The starting design was a nanobody set against a bacterial HRDC domain-containing protein, which it gripped with its three CDR loops and one face of its framework.

Target sequence: MLSGTGSSGHAPKASSRASAPEAVLDAAALALFERLRAHRMQVASREGVPPYVVASDRSLRDLALLRPRNRDQLLLAHGIGPAKADKYGAGLLEVIAAAG

Starting design: QVQLQESGGGLVQAGGSLRLSCAASGRTEGILVMGWFRQAPGKEREFVAAIWSGVGRTKYVDSVKGRFTISRDNSKNTVYLEMNSLKPEDTAVYYCGAISPGGNSGGPNNPEFYWGQGTQVTVSS

The two are predicted to dock like this:
Amino acid sequence: MLSGTGSSGHAPKASSRASAPEAVLDAAALALFERLRAHRMQVASREGVPPYVVASDRSLRDLALLRPRNRDQLLLAHGIGPAKADKYGAGLLEVIAAAG
Amino acid sequence: QVQLQESGGGLVQAGGSLRLSCAASGRTEGILVMGWFRQAPGKEREFVAAIWSGVGRTKYVDSVKGRFTISRDNSKNTVYLEMNSLKPEDTAVYYCGAISPGGNSGGPNNPEFYWGQGTQVTVSS
Repeated sequence: MLSGTGSSGHAPKASSRASAPEAVLDAAALALFERLRAHRMQVASREGVPPYVVASDRSLRDLALLRPRNRDQLLLAHGIGPAKADKYGAGLLEVIAAAG
Repeated sequence: QVQLQESGGGLVQAGGSLRLSCAASGRTEGILVMGWFRQAPGKEREFVAAIWSGVGRTKYVDSVKGRFTISRDNSKNTVYLEMNSLKPEDTAVYYCGAISPGGNSGGPNNPEFYWGQGTQVTVSS
């Protein structure tokens, strides 16, 4: 159990019904999202970069929902362009495949 | 379980416009995202644009921003790609793709990816 808060910083403001920028992840998607975040931390540590350089939380939420199995499907996620897919994509796909 | 049919391709002069359509049929409820890819002769397939079913979020490859617009008609399960200011480098076979939850896949919670047959777009200089 982590001692800190998850990826969210603060509770949403009053307009959650009119604008809900974050989709609610079901239990399976949330578990995959957390595994993707753990993987991101390992890669970021090895490369000496901040975690968002590997992938943003928004990108990882998309991946938890889409569960891509190849490069084309990765490119559907927010913030995943060709360069990021080529550099980090294989690792992300391995985490997703292991969850299935 | 999902079938995708593209239409609207053709030959157009540079600077011209085309509108591609991708109609989804079959078990279309639960489609998470639909999008367009393209493949020119001798090149790798390239992402073009996508639209998510939820809030309708869109994403475009940089080379088409401001020229192409992806949109969706929910009542027809149809996605459109309006292509303006076409250039010869836009010449390609355009494929529609979709991801849906994999209720009938070989494993639980295993989304399925579906492709259309492709439609040719040729932009002459």

Residues are numbered sequentially along each chain, not by an antibody scheme. The structures and binding effects described here, however plausible, were computed and not measured.

The binder's L32, V33, F37, F47, W52 and I99 covered a hydrophobic patch formed by the target's L66, L75 and L76. Around it, the binder's R45 and R57 made salt bridges with the target's D72 and D62, respectively, while CDR3 lay along the target's R67, R69 and Q73.

The first round tested R57K in CDR2. The arginine had paired with the target's D62, close to the like charge of the target's R58. Once R57K was introduced, the nanobody became a weaker binder in the prediction, and the starting design was retained. The lysine remained near R58 but made no salt bridge, so it probably bore the repulsion without the compensating attraction.

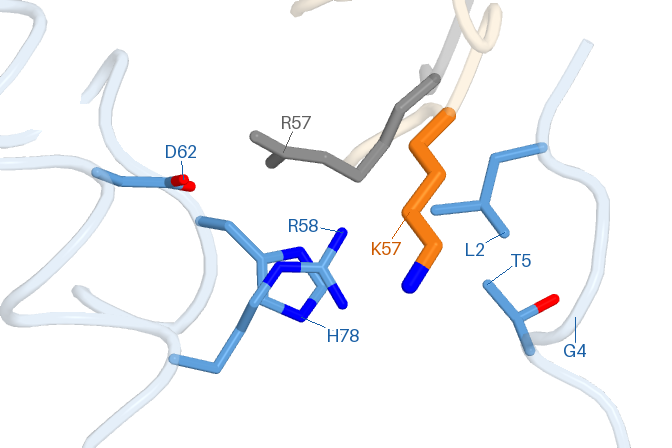
R57K near the target's R58, D62 and H78, with the old side chain in gray, the new one in orange and target residues in blue. Each close-up shows one of several predicted models, with close polar atoms joined by dashes; the text counts only contacts that most of the models share.

Next came V33P in CDR1, where the valine had rested on the target's L76. With V33P, the binder was expected to bind about as tightly, and the mutation was set aside. The pose shifted and the proline reached both L66 and L76 of the target, but the binder's L32 and F47 lost their respective contacts with those leucines. Gains and losses may have cancelled.

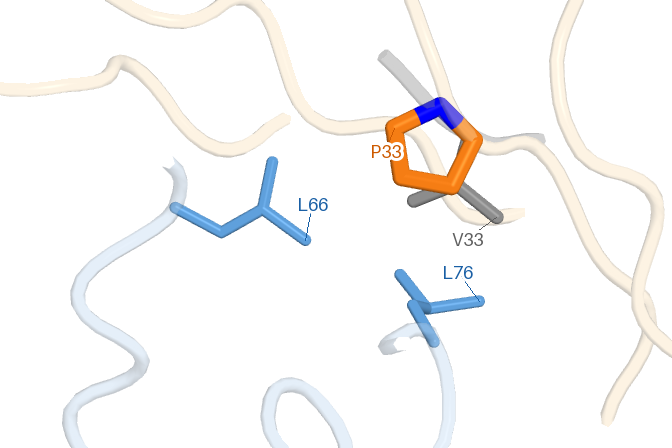
V33P beside the target's L66 and L76, with the old binder laid onto the new pose.

In CDR3, F113R replaced a ring that had packed against the target's Q73. In the presence of F113R, predicted binding appeared diminished, and the phenylalanine stayed. The arginine hydrogen-bonded to Q73 and to the backbone of the target's L66 and R67, but it also lay against the positively charged R69. That repulsion, with contacts lost by the binder's L32, P111 and W115, may have outweighed the new bonds.

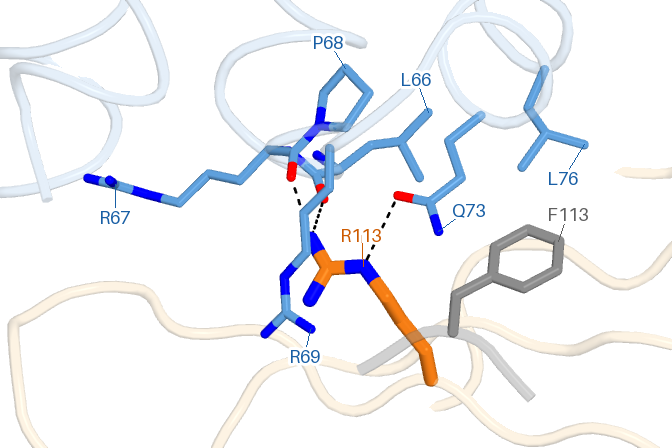
F113R among the target's L66, R67, R69 and Q73.

P111M altered a nearby proline that had leaned on the target's R67 and made a backbone hydrogen bond to its R69. Modelled binding after P111M was stronger, and this became the best design so far. The methionine preserved that bond and packed on the target's L66, while the binder's N109 exchanged its backbone hydrogen bond to R67 for one from its side chain. A longer, flexible residue plausibly gave better access to the edge of the leucine patch.

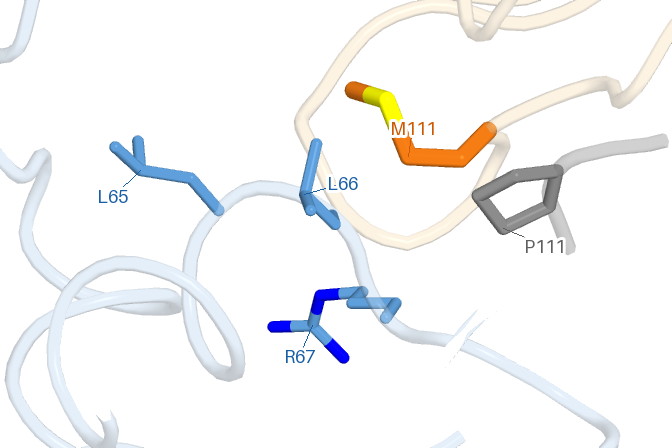
P111M next to the target's L65, L66 and R67.

The following round added G56P, at a CDR2 glycine with no lasting target contact. Once G56P was introduced, the nanobody was computed to be a weaker binder, and the mutation was dropped. The proline made no steady contact either, so the contacts offered no explanation. Its ring may have restricted a loop that relied on glycine's backbone freedom.

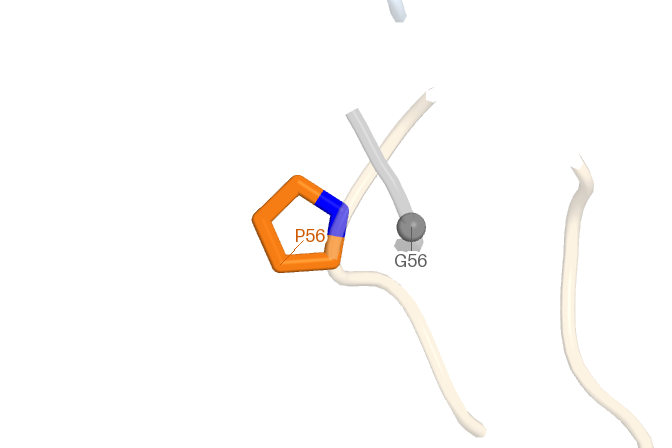
G56P, with no target residue close enough to be drawn.

M34V changed a CDR1 residue that likewise had no persistent contact with the target. With M34V, the binder was expected to bind more tightly, and the best design so far now carried P111M and M34V. The valine also stayed clear of the target. Any benefit was presumably indirect, perhaps through the way it supported the neighboring L32 and V33 of the binder.

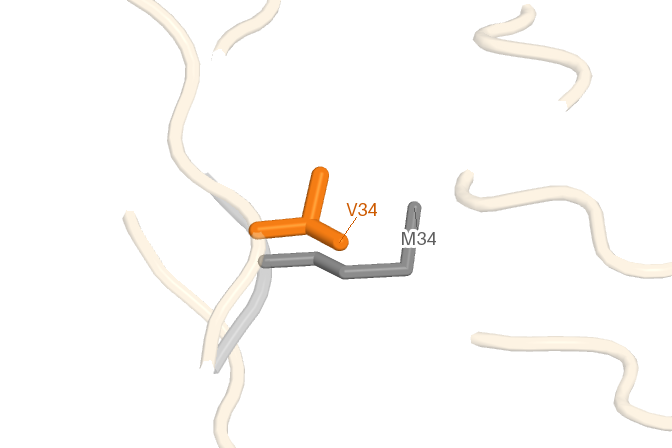
M34V, with no target residue near enough to show.

In CDR2, V55Y put an aromatic ring in place of a valine that had not engaged the target. In the presence of V55Y, modelled binding appeared essentially unaffected, and the valine was kept. The tyrosine reached the target's A20, but this small contact outside the main site apparently added little.

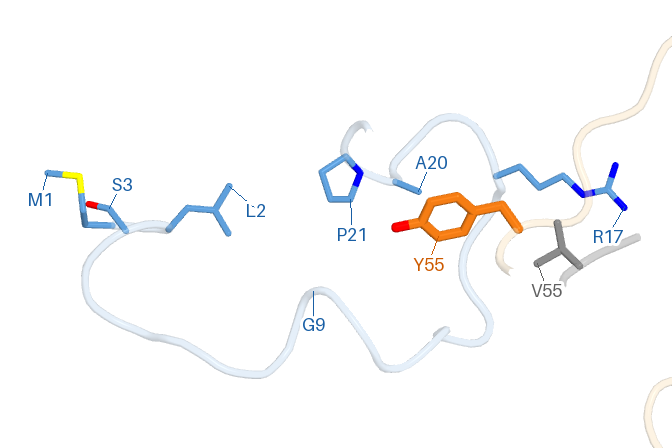
V55Y near the target's R17, A20 and P21.

Position 111 was then revisited with M111R; in the best design so far, the methionine lay against the target's R67. Predicted binding after M111R was stronger, and arginine was carried forward together with V34. It packed on the target's L66 and R67 and hydrogen-bonded to the backbone of L65. The binder's P108 and F113 also gained contacts with the target's A28 and R69, respectively. Arginine combines a long aliphatic stem with a hydrogen-bonding tip, and this fit seemingly outweighed the like charge of R67.

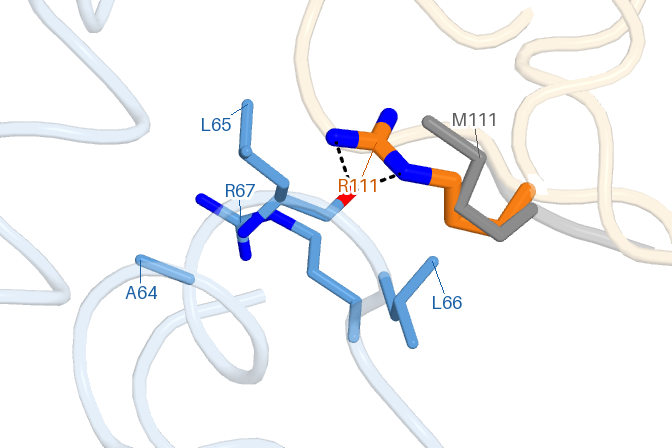
M111R alongside the target's A64, L65, L66 and R67.

V33S placed a hydroxyl where the valine by now touched both L66 and L76 of the target. Once V33S was introduced, the nanobody became a weaker binder in the model, and the mutation was discarded. The serine only grazed the leucines, the binder's I99 lost the target's Q73 and L76, and its F113 lost R69. A polar group was probably costly to bury among side chains that could offer it no hydrogen bond.

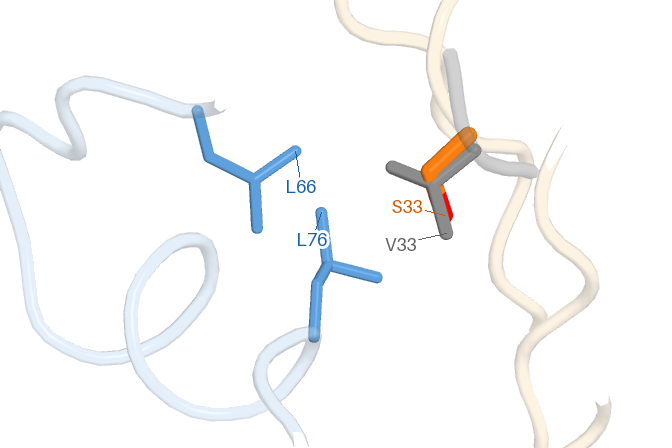
V33S facing the target's L66 and L76.

R57G removed the side chain that bridged to the target's D62 beside R58. With R57G, the binder was expected to bind about as tightly, so the arginine remained. The glycine merely brushed the target's H78, but the binder's W52 now packed on that histidine, and the backbone of its G56 hydrogen-bonded to R58 and H78. These contacts and the relief of repulsion may have offset the missing salt bridge.

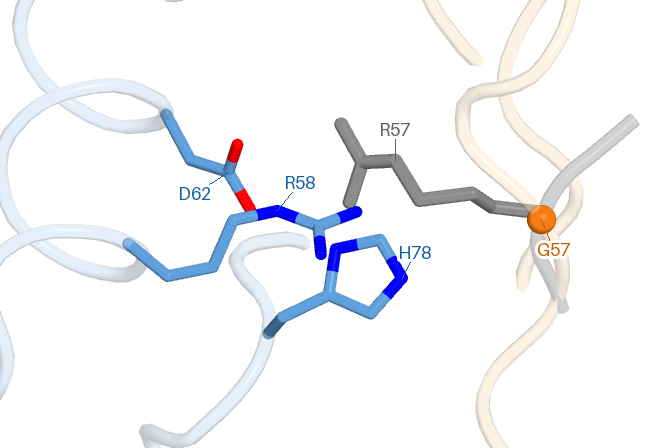
R57G near the target's R58, D62 and H78.

R111L exchanged the arginine, which had bonded to the target's L65 backbone and packed on L66 and R67, for a purely hydrophobic residue. In the presence of R111L, computed binding appeared diminished, and the mutation was not kept. The leucine still packed on L66 and R67 but could not supply the hydrogen bond, and the binder's P108, N109 and F113 all lost packing contacts. Nonpolar contact alone seemed insufficient to seat CDR3 as well.

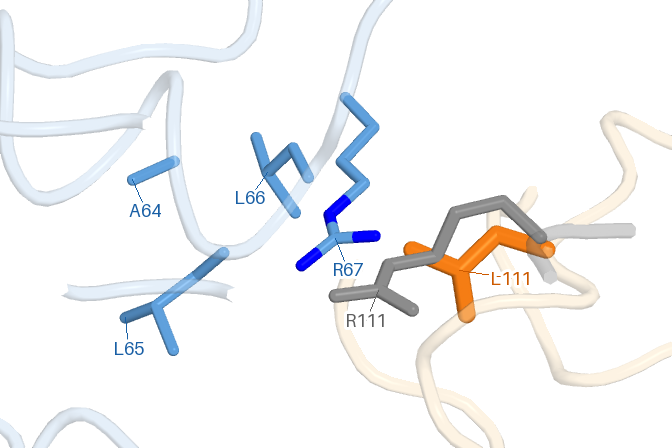
R111L beside the target's A64, L65, L66 and R67.

R111E reversed the charge of the same arginine, next to the target's R67. Predicted binding after R111E was weaker, and the best design so far stood. Although opposite in charge to R67, the glutamate made no stable target contact. The binder's N109 also lost its hydrogen bond to R67, and its P108 left the target's A28. A carboxylate cannot donate a hydrogen bond to a backbone carbonyl, which may have mattered more than charge complementarity.

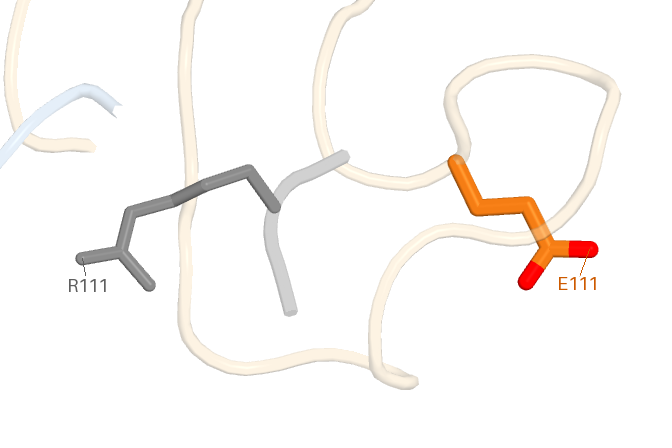
R111E, with the old binder laid onto the new pose and no target residue close enough to be drawn.

R57S put a small polar residue in place of the arginine lying by the target's D62 and R58. Once R57S was introduced, the nanobody was predicted to be neither a tighter nor a weaker binder, and the mutation was left out. The serine hydrogen-bonded to the target's H78. Like glycine, it shed both the attraction and the repulsion, whereas lysine had kept the repulsion; this could explain why only lysine fared worse.

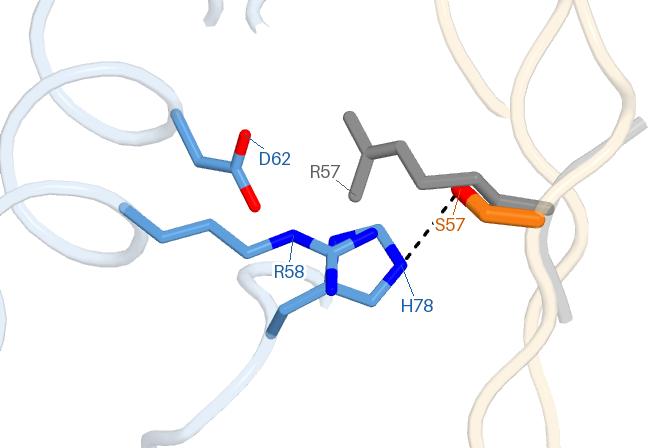
R57S near the target's R58, D62 and H78.

W52D replaced the CDR2 tryptophan that had covered the target's D62 and L66. With W52D, the binder was expected to bind roughly as tightly, and the tryptophan was retained. The aspartate found no steady partner, the binder's R57 lost its salt bridge, and its F47 and I99 each lost a leucine contact, while its L32 gained the target's L65. The contacts did not explain why so much loss was tolerated.

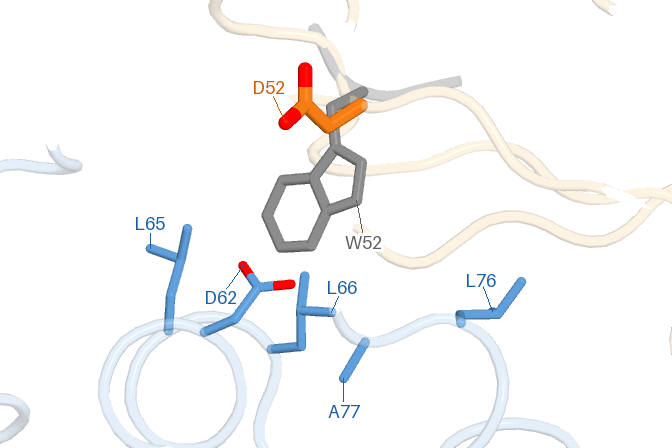
W52D near the target's D62, L65, L66 and L76.

V33A trimmed the valine that sat on the target's L66 and L76. In the presence of V33A, predicted binding appeared largely unaffected, and the valine stayed. The alanine scarcely reached L66, and the binder's I99 lost the target's Q73 and L76, as it had with serine. Since alanine and proline were tolerated and serine was not, nonpolar character probably counted for more here than size.

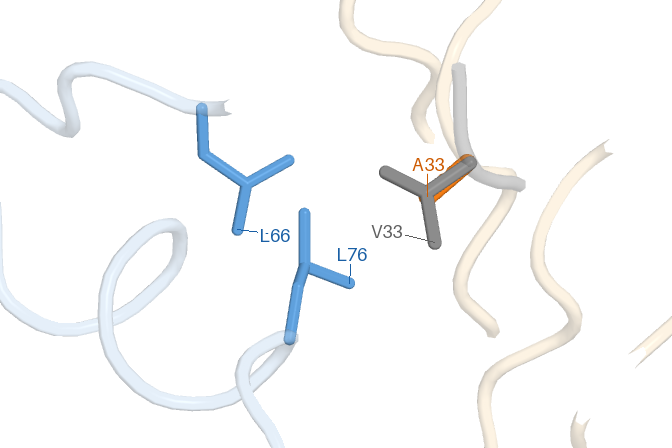
V33A facing the target's L66 and L76.

In CDR3, N109E changed an asparagine that had packed on and hydrogen-bonded to the target's R67. Modelled binding after N109E was much the same, and the mutation was not adopted. The glutamate lay against the target's A28 and R67 without forming a salt bridge, so added packing may simply have replaced the hydrogen bond.

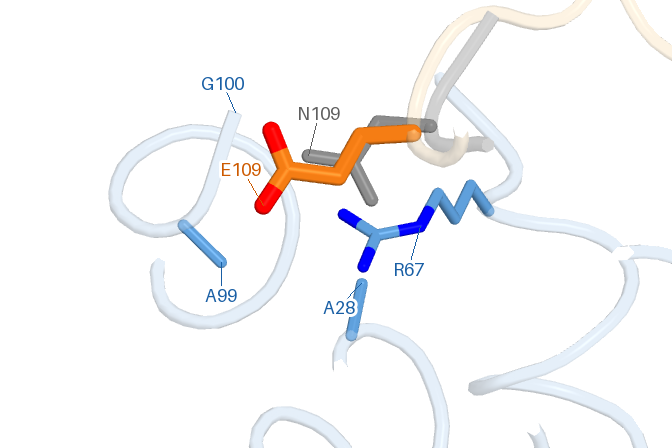
N109E near the target's A28, R67, A99 and G100.

R111I introduced a branched hydrophobic residue where the arginine had engaged the target's L65, L66 and R67. Once R111I was introduced, the nanobody became a weaker binder in the prediction, and the arginine was kept. The isoleucine touched only R67, while the binder's I99 and F113 lost the target's Q73 and R69, respectively. Like leucine, it probably lacked the reach and the hydrogen-bond donor needed to match arginine.

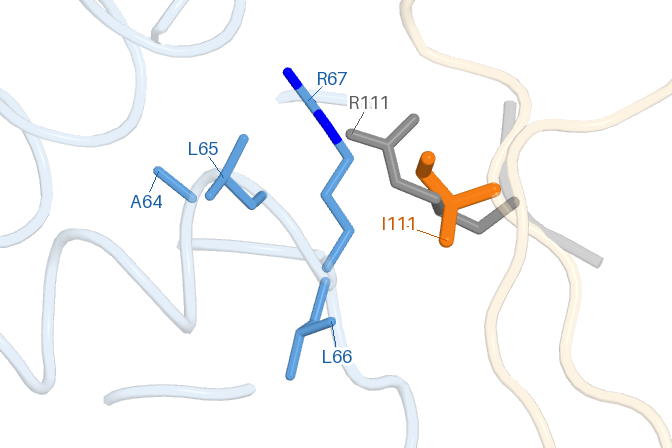
R111I beside the target's A64, L65, L66 and R67.

The best design overall differed from the start by M34V and P111R, the latter reached by way of methionine. It was predicted to bind far better than the starting design, and its interface was modelled with confidence.

Final design: QVQLQESGGGLVQAGGSLRLSCAASGRTEGILVVGWFRQAPGKEREFVAAIWSGVGRTKYVDSVKGRFTISRDNSKNTVYLEMNSLKPEDTAVYYCGAISPGGNSGGPNNREFYWGQGTQVTVSS

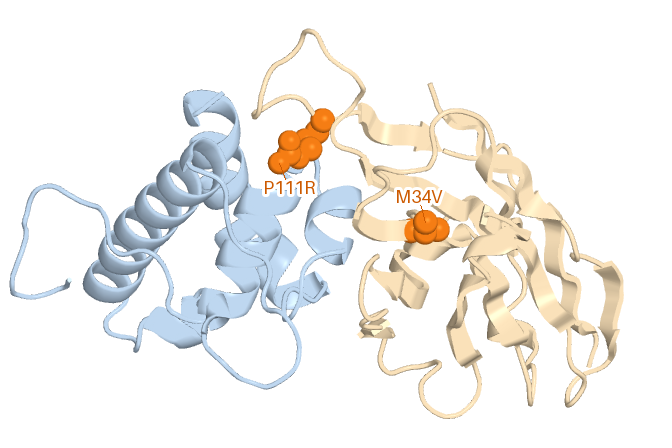
The final complex, with the target in pale blue, the binder in pale orange and the side chains that differ from the start as orange spheres.

The predictions favored a binder that covered the target's L66, L75 and L76 with nonpolar side chains, supplied by L32, V33, F37, F47, W52 and I99. Position 33 tolerated smaller or cyclic nonpolar residues, and W52 proved replaceable. The binder's R45 paired with the target's D72 and its K59 bonded to the target backbone at L75, A77 and I80, although neither was varied. At binder position 111, the preference was for a long side chain able to pack along the target's L66 and R67 and donate a hydrogen bond to the L65 backbone, as arginine did. Away from the contact surface, valine was favored over methionine at binder position 34.

The predictions disfavored serine at binder position 33, proline at 56, lysine at 57, arginine in place of F113, and leucine, isoleucine or glutamate in place of R111. Charge alone was a poor guide: acidic residues near the target's R67 brought no gain, and the salt bridge to its D62 was dispensable when the binder's positive charge left with it.